The target is PH0637, a UPF0111 family protein from Pyrococcus horikoshii. Our antibody Fv sits on a patch of helices and loops rich in charged side chains.

The target sequence: MIKMQVWKKLFAKSPFKPLIRHAEVVVQTVETLEKALDSWARGDYENMKEYAKKVDDLEDIADKIKSELRDSITSKLLMPVQRTDILEYLHMQDKIADAAEDTAKWLLIKRNLDSIPNDIKDIILKMGKESIKAAKLVYEAIKQLDNVLESGFAEKEIKKEYKIIKQIEEVESKIDGLDSKLMEIVFTSELDWKDGLYILNIARTLSNISDKAKDTAERIRVLMNK

The starting antibody: VH: QVQLVQSGAEVKKPGASVKVSCETSGYTFTRYGISWVRQAPGHGLEWMGWISAYNGRTNYAQKLQGRVTMTTDTSTSTAYMELRSLRSDDTAVYYCARESYLPGDYVYFDYWGQGTLVTVSS VL: DIQMTQSPSSVSASVGDRVTITCRASQGISSYLAWFQHKPGKAPKLLIYKASTLESGVPSRFSGSGSGTDFTLTISSLQPEDFATYYCQQYNTFPYTFGQGTRLEIK

Predicted complex (target, then binder):
Amino acid sequence: MIKMQVWKKLFAKSPFKPLIRHAEVVVQTVETLEKALDSWARGDYENMKEYAKKVDDLEDIADKIKSELRDSITSKLLMPVQRTDILEYLHMQDKIADAAEDTAKWLLIKRNLDSIPNDIKDIILKMGKESIKAAKLVYEAIKQLDNVLESGFAEKEIKKEYKIIKQIEEVESKIDGLDSKLMEIVFTSELDWKDGLYILNIARTLSNISDKAKDTAERIRVLMNK
Amino acid sequence: QVQLVQSGAEVKKPGASVKVSCETSGYTFTRYGISWVRQAPGHGLEWMGWISAYNGRTNYAQKLQGRVTMTTDTSTSTAYMELRSLRSDDTAVYYCARESYLPGDYVYFDYWGQGTLVTVSS
Amino acid sequence: DIQMTQSPSSVSASVGDRVTITCRASQGISSYLAWFQHKPGKAPKLLIYKASTLESGVPSRFSGSGSGTDFTLTISSLQPEDFATYYCQQYNTFPYTFGQGTRLEIK
Repeated sequence: MIKMQVWKKLFAKSPFKPLIRHAEVVVQTVETLEKALDSWARGDYENMKEYAKKVDDLEDIADKIKSELRDSITSKLLMPVQRTDILEYLHMQDKIADAAEDTAKWLLIKRNLDSIPNDIKDIILKMGKESIKAAKLVYEAIKQLDNVLESGFAEKEIKKEYKIIKQIEEVESKIDGLDSKLMEIVFTSELDWKDGLYILNIARTLSNISDKAKDTAERIRVLMNK
Repeated sequence: QVQLVQSGAEVKKPGASVKVSCETSGYTFTRYGISWVRQAPGHGLEWMGWISAYNGRTNYAQKLQGRVTMTTDTSTSTAYMELRSLRSDDTAVYYCARESYLPGDYVYFDYWGQGTLVTVSS
Repeated sequence: DIQMTQSPSSVSASVGDRVTITCRASQGISSYLAWFQHKPGKAPKLLIYKASTLESGVPSRFSGSGSGTDFTLTISSLQPEDFATYYCQQYNTFPYTFGQGTRLEIK
């Protein structure tokens, strides 16, 4: 009840402000994942486990915010954008946190990483850093969309929005390149097949973070075109 | 100034054991790994194994698996290498060397002990 | 285990010469390669790490290049103190293996 009234007040100020509040938690989730990845790569299982638990807790918070926002949007709420477009954006943005939790779950599976070569660990860390950059750019993009609305869709503010969206696309493309490089290394090295599967699944979940960031950026294009 | 100081030369008979010490100073012992490397006369360097000073985890060269034990004592910042069932071809200079645990630290064997000659003769 | 093969096994050179030593890994090691200088009666000395990064205090006449499987150590103008045995080592995958060594002798 109290939270629904808070969300309804935010929607009355701007249809994008509640999405910004959700995005803040998504960024915290992926930043915590970076700390889990750093600990994982150093072989510090206990710190990695602590950060992985925190990723799970933050994803739960993001999911609860998504549910509260969905419940607070009604057919009587007058907004300059369609309700379905807001909900589709929220769905995609929440999937970023889901993908970060999936990564954390995979990190927990292997306690000893001595069998994993350093070049593989470095590529995973680079993919992690780029994934976090993508999530932060999504946060900047939704904040800039609010500026576009407040300016009455001024051309200057629209150009800034498209620049951020292009940066998200460039980061996603870079992660695809890293994933391809990793796949080649895994399949041409003498890595145990269980380690290969483990590494490729971590890479898949990190690629999912950037894929969902790109999907979210595409929903920003929809929200901006009214 | 990082220093690694090893125990003195030893003469052993075949079948005996040797334990070489490597006392470290000038850095935080638990933040770096210690590798052991040996060189037999007329041969190149041979990596024997590694130990984490953080948690005691080890990784041994397959050739030496079952004959080597590496340990640390964090209270004295000292690493130990014990080689058992000595053979004449174990005659070598044994070195300890500091290394980082990857990734994030990449400089490896940046500081070495002075070497310990172990002679195995009948 | 990753085998590291150096060539040549030895090289004779004069002071002032440019010397090139190569190192080949049996499988990809990215840039996780170090070069060491080893003189009789002394501990090995780190020259280059991460294939091309010069260790602090090492003269700039030493340089390293390569990635993947093929690596090169170059001494641009040989000095009297450079006569030693040189080893490459991979540190990408346990066990961290050494090349067999290259002996650099004065001509």

Numbering runs sequentially along each chain, without an antibody scheme. Every structure and effect on binding here comes from computation, not experiment.

At the start, VL Asn92 hydrogen-bonds to target Asn118 and Asp119, with VL Ser30, Tyr32 and Tyr91 gathered around that pair. Target Asp114 meets VL Phe94 and forms a salt bridge with VH Arg57, while VH Tyr101 rests against target Arg42. Each mutant is compared with its parent, the best design so far.

## Mutant 1

Together, VH Tyr101Asp, VH Pro103Tyr and VL Asn92Arg are predicted to impair binding. They remove the ring lying on target Arg42 and the amide at target Asn118 and Asp119, whereas VH Pro103 had no stable contact. The new complex cannot be placed reliably, so no single cause can be assigned. We keep the starting design.

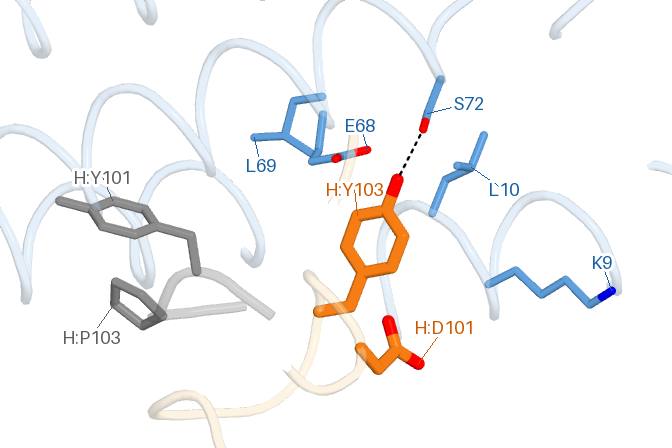
VH Pro103Tyr and Tyr101Asp, with the old binder overlaid on the new pose, show old side chains in gray, new ones in orange, and target residues including Lys9, Glu68 and Leu69 in blue. Here and below, any dashes link polar atoms that lie close in one sampled model; the text counts only contacts that most of the models share.

## Mutant 2

VH Glu99Thr, Tyr106Trp and Tyr108Arg are predicted to improve binding greatly. None of these CDR-H3 positions touches the target consistently, before or after. Elsewhere, hydrogen bonds appear from VH Tyr54 to target Asn47 and from VL Ser30 to target Asp119, although VL Lys50 nears the like-charged target Lys126. Perhaps a reshaped, more positive loop suits this aspartate-rich site. This mutant becomes the parent.

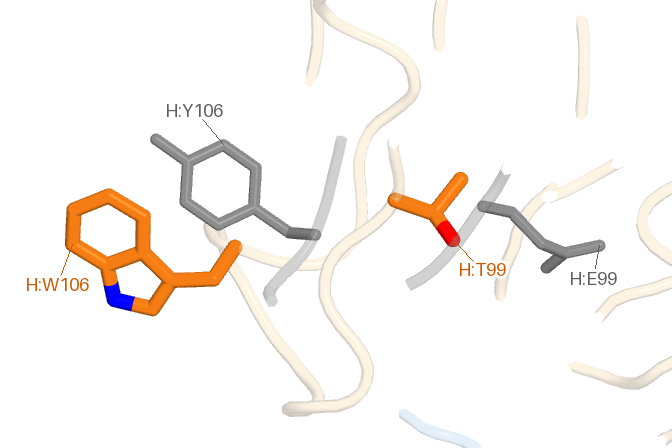
VH Tyr106Trp and Glu99Thr have no target residue near enough to draw.

## Mutant 3

VH Tyr101Trp with VH Trp106Tyr leaves predicted binding about the same. Either ring at 101 lies against target Arg42, suggesting that extra aromatic surface adds little, and neither residue at 106 holds a contact. The parent stays.

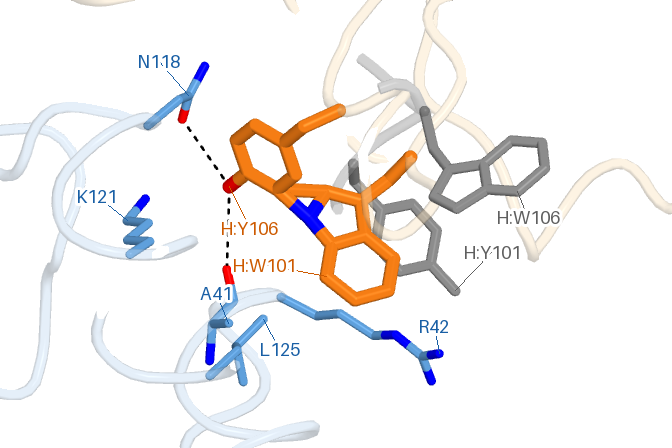
VH Tyr101Trp and Trp106Tyr appear with target Arg42, Asn118 and Lys121.

## Mutant 4

VH Leu102Thr, Asp105Thr and Trp106Tyr are computed to be roughly neutral. The shorter VH Thr102 gives up leucine's packing against target Arg42, and VH Thr105 only grazes target Asp122. The bond from VH Tyr54 to target Asn47 also goes. These losses seem tolerable, but nothing is carried forward.

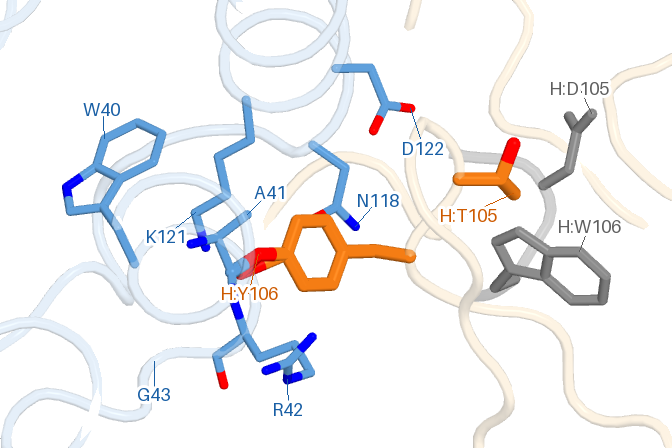
VH Trp106Tyr and Asp105Thr are shown near target Arg42, Lys121 and Asp122, with the old binder overlaid on the new pose.

## Mutant 5

In CDR-H2, VH Thr58His and Asn59Val make little predicted difference. Position 58 skims target Asp114 either way, while valine, lacking a polar side chain, trades a hydrogen bond to that aspartate for packing. VH Tyr54 and Tyr101 lose their respective contacts with target Asn47 and Arg42, but VL Lys50 leaves target Lys126, possibly compensating. We retain the parent.

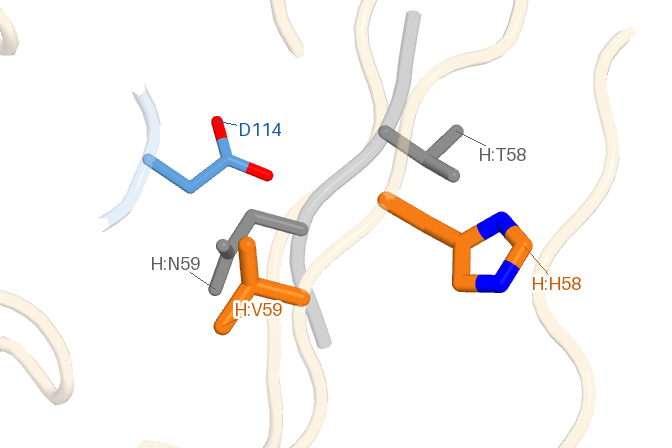
VH Asn59Val and Thr58His are drawn beside target Asp114.

## Mutant 6

The pair VH Arg31Asp and Val107Glu is computed to be unfavorable. Position 31 holds no contact, and 107 only brushes target Asn118 in either form. VH Trp106 even gains packing against target Lys121, so the contacts do not explain the result. Added negative charge near an acidic surface is one possibility. The pair is dropped.

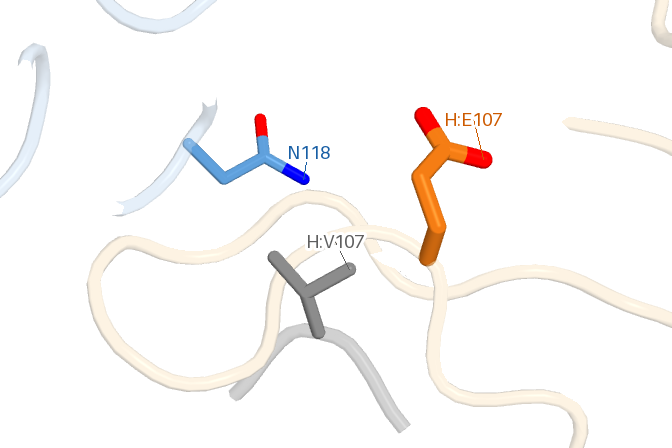
VH Val107Glu is seen with target Asn118.

## Mutant 7

Combining VH Arg31Asp with VL Gly28Ser, Phe94Tyr and Tyr96Trp is predicted to improve binding. The first two make no lasting contact, and VL Tyr94 lies against target Asp114 as phenylalanine did. VL Trp96 actually loses tyrosine's hydrogen bond to target Asn118. Separation of VL Lys50 from target Lys126 might help, though it also occurs in neutral mutants. No one replacement earns the credit, and all four enter the new parent.

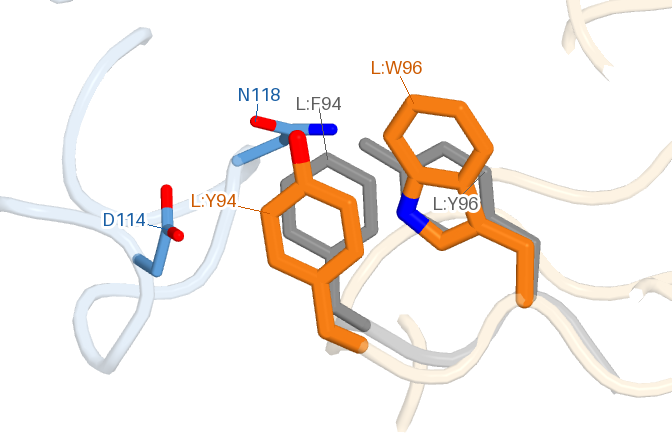
VL Phe94Tyr and Tyr96Trp appear alongside target Asp114 and Asn118.

## Mutant 8

With VL Ser28Arg and Trp96Tyr, predicted binding hardly moves. Where serine had no partner, the long arginine forms a salt bridge with target Glu184 and a hydrogen bond with target Thr188. Tyrosine restores the bond to target Asn118. More polar contacts need not bring a gain, perhaps because their partners must shed water. The parent is unchanged.

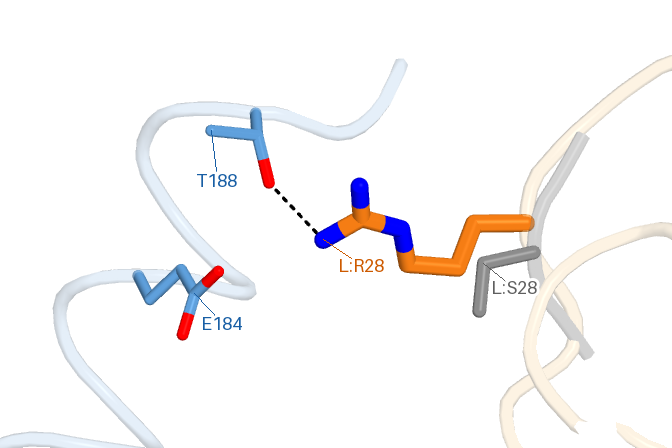
VL Ser28Arg is shown with target Glu184 and Thr188.

## Mutant 9

VH Ser52Arg, VL Thr93Tyr and VL Trp96Tyr have essentially no computed effect. The ring at VL 93 packs against target Pro117, which threonine only skimmed. However, VH Arg52 merely brushes target Arg42, and VL Tyr96 forms no hydrogen bond to target Asn118 this time. We keep the parent.

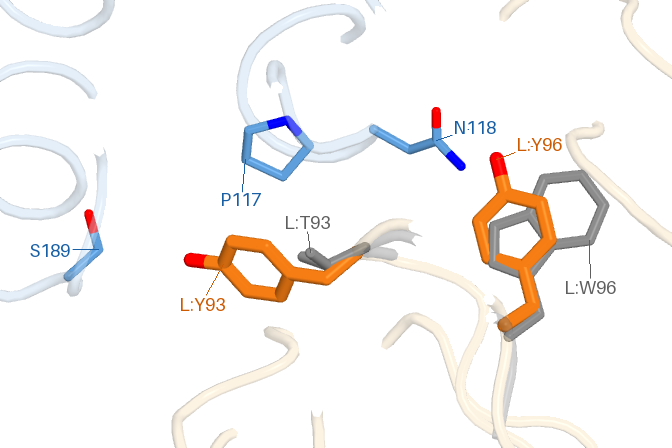
VL Thr93Tyr and Trp96Tyr are drawn with target Pro117, Asn118 and Ser189.

## Mutant 10

VL Thr93Trp plus Trp96Tyr is also computed to be neutral. The broad indole spreads across target Pro117, Ser189 and Leu191, and VL Tyr96 bonds to target Asn118. There seems to be room for bulk at VL 93 but little reward, and the parent stands.

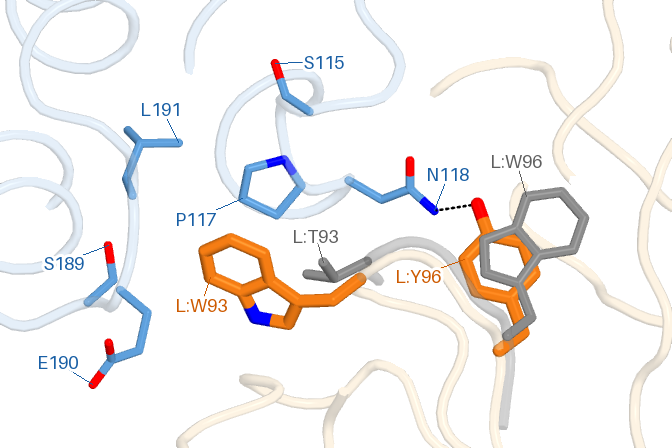
VL Thr93Trp and Trp96Tyr appear among target Pro117, Asn118, Ser189 and Leu191.

## Mutant 11

On its own, VL Ser31Asp is computed to be probably unfavorable. Neither side chain holds a target contact. The bond from VH Tyr54 to target Asn47 disappears, but neutral mutants lose it too, so the cause remains unclear. The replacement is not kept.

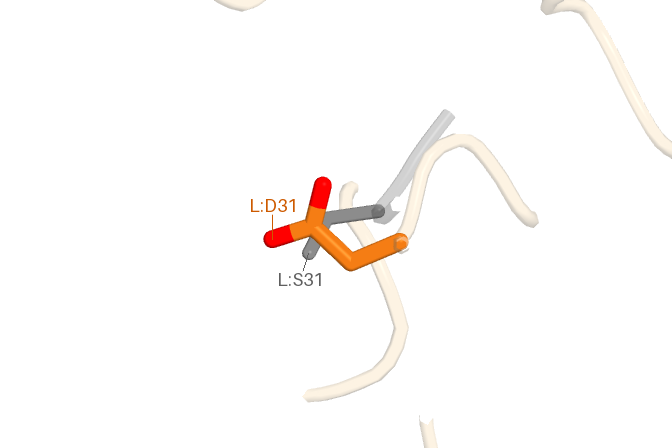
VL Ser31Asp is shown without target residues, none being close enough.

## Mutant 12

VL Ser31Asp, Thr93Tyr and Trp96Tyr together leave predicted binding level with the parent, which stays. The aspartate still has no partner, while VL Tyr93 packs against target Pro117 and VL Tyr96 bonds to target Asn118. Those contacts may offset a cost from the aspartate, if there is one.

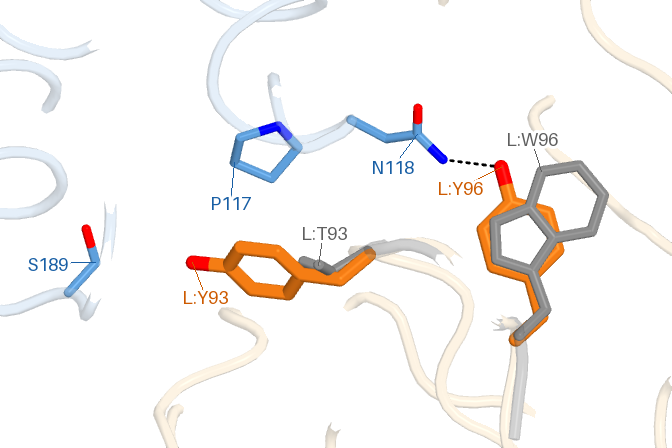
Target Pro117, Asn118 and Ser189 accompany VL Thr93Tyr and Trp96Tyr.

## Mutant 13

VL Ser28Arg, Ser31Glu and Trp96Tyr are predicted to improve binding slightly. The arginine now forms a salt bridge with target Asp119 and lies against target Ile185, while tyrosine regains its bond to target Asn118. Only VL Glu31 distinguishes this from mutant 8. It has no stable contact, so it may act indirectly, perhaps by redirecting the arginine. This becomes the parent.

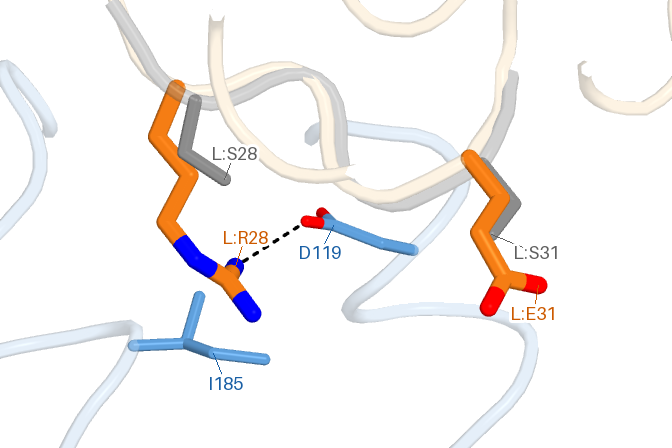
VL Ser28Arg and Ser31Glu are seen with target Asp119 and Ile185.

## Mutant 14

VL Asn92Lys is predicted to impair binding severely. In the parent, this asparagine pairs backbone to backbone with target Asn118, and also hydrogen-bonds to the main chain of target Asn118 and Asp119 and to the latter's side chain. With lysine, no reliable binding arrangement emerges. Arginine here in mutant 1 also accompanied an uncertain complex, suggesting that a short amide's geometry matters more than complementary charge. We keep the parent.

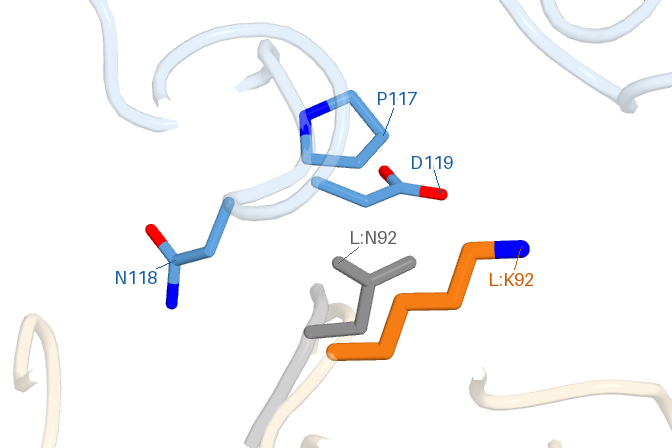
VL Asn92Lys is drawn with target Pro117, Asn118 and Asp119.

## The resulting design

Mutant 13 is the overall best, predicted to bind far better than the start.

Its sequence: VH: QVQLVQSGAEVKKPGASVKVSCETSGYTFTDYGISWVRQAPGHGLEWMGWISAYNGRTNYAQKLQGRVTMTTDTSTSTAYMELRSLRSDDTAVYYCARTSYLPGDWVRFDYWGQGTLVTVSS VL: DIQMTQSPSSVSASVGDRVTITCRASQRISEYLAWFQHKPGKAPKLLIYKASTLESGVPSRFSGSGSGTDFTLTISSLQPEDFATYYCQQYNTYPYTFGQGTRLEIK

It carries VH Arg31Asp, Glu99Thr, Tyr106Trp and Tyr108Arg, with VL Gly28Arg, Ser31Glu and Phe94Tyr, and its interface is modelled with confidence.

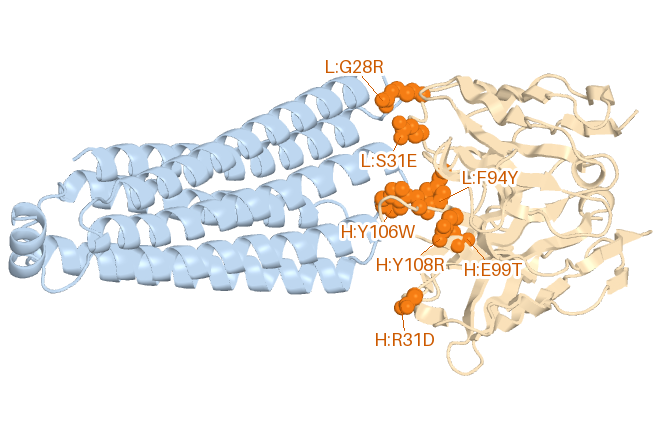
The whole final complex shows the target in pale blue, the binder in pale orange, and side chains differing from the start as orange spheres.

## What this target wants

The predictions favor a hydrogen-bond network around target Asn118 and Asp119, centered on asparagine at VL 92 and supported by VL Arg28, Ser30, Tyr32, Tyr96 and the Tyr91 backbone. Target Asp114 takes a positive partner at VH 57 and an aromatic ring at VL 94, while target Arg42 accepts tyrosine or tryptophan at VH 101.

They also favor VH Thr99, Trp106 and Arg108 as a set. In the final model the tryptophan packs against target Ala41, Asn118, Lys121 and Asp122, though its own contribution is never isolated. Extra bulk at VL 93 brings no evident gain. The predictions counsel caution with glutamate at VH 107 and aspartate at VL 31, and argue most strongly against a long, positive side chain at VL 92.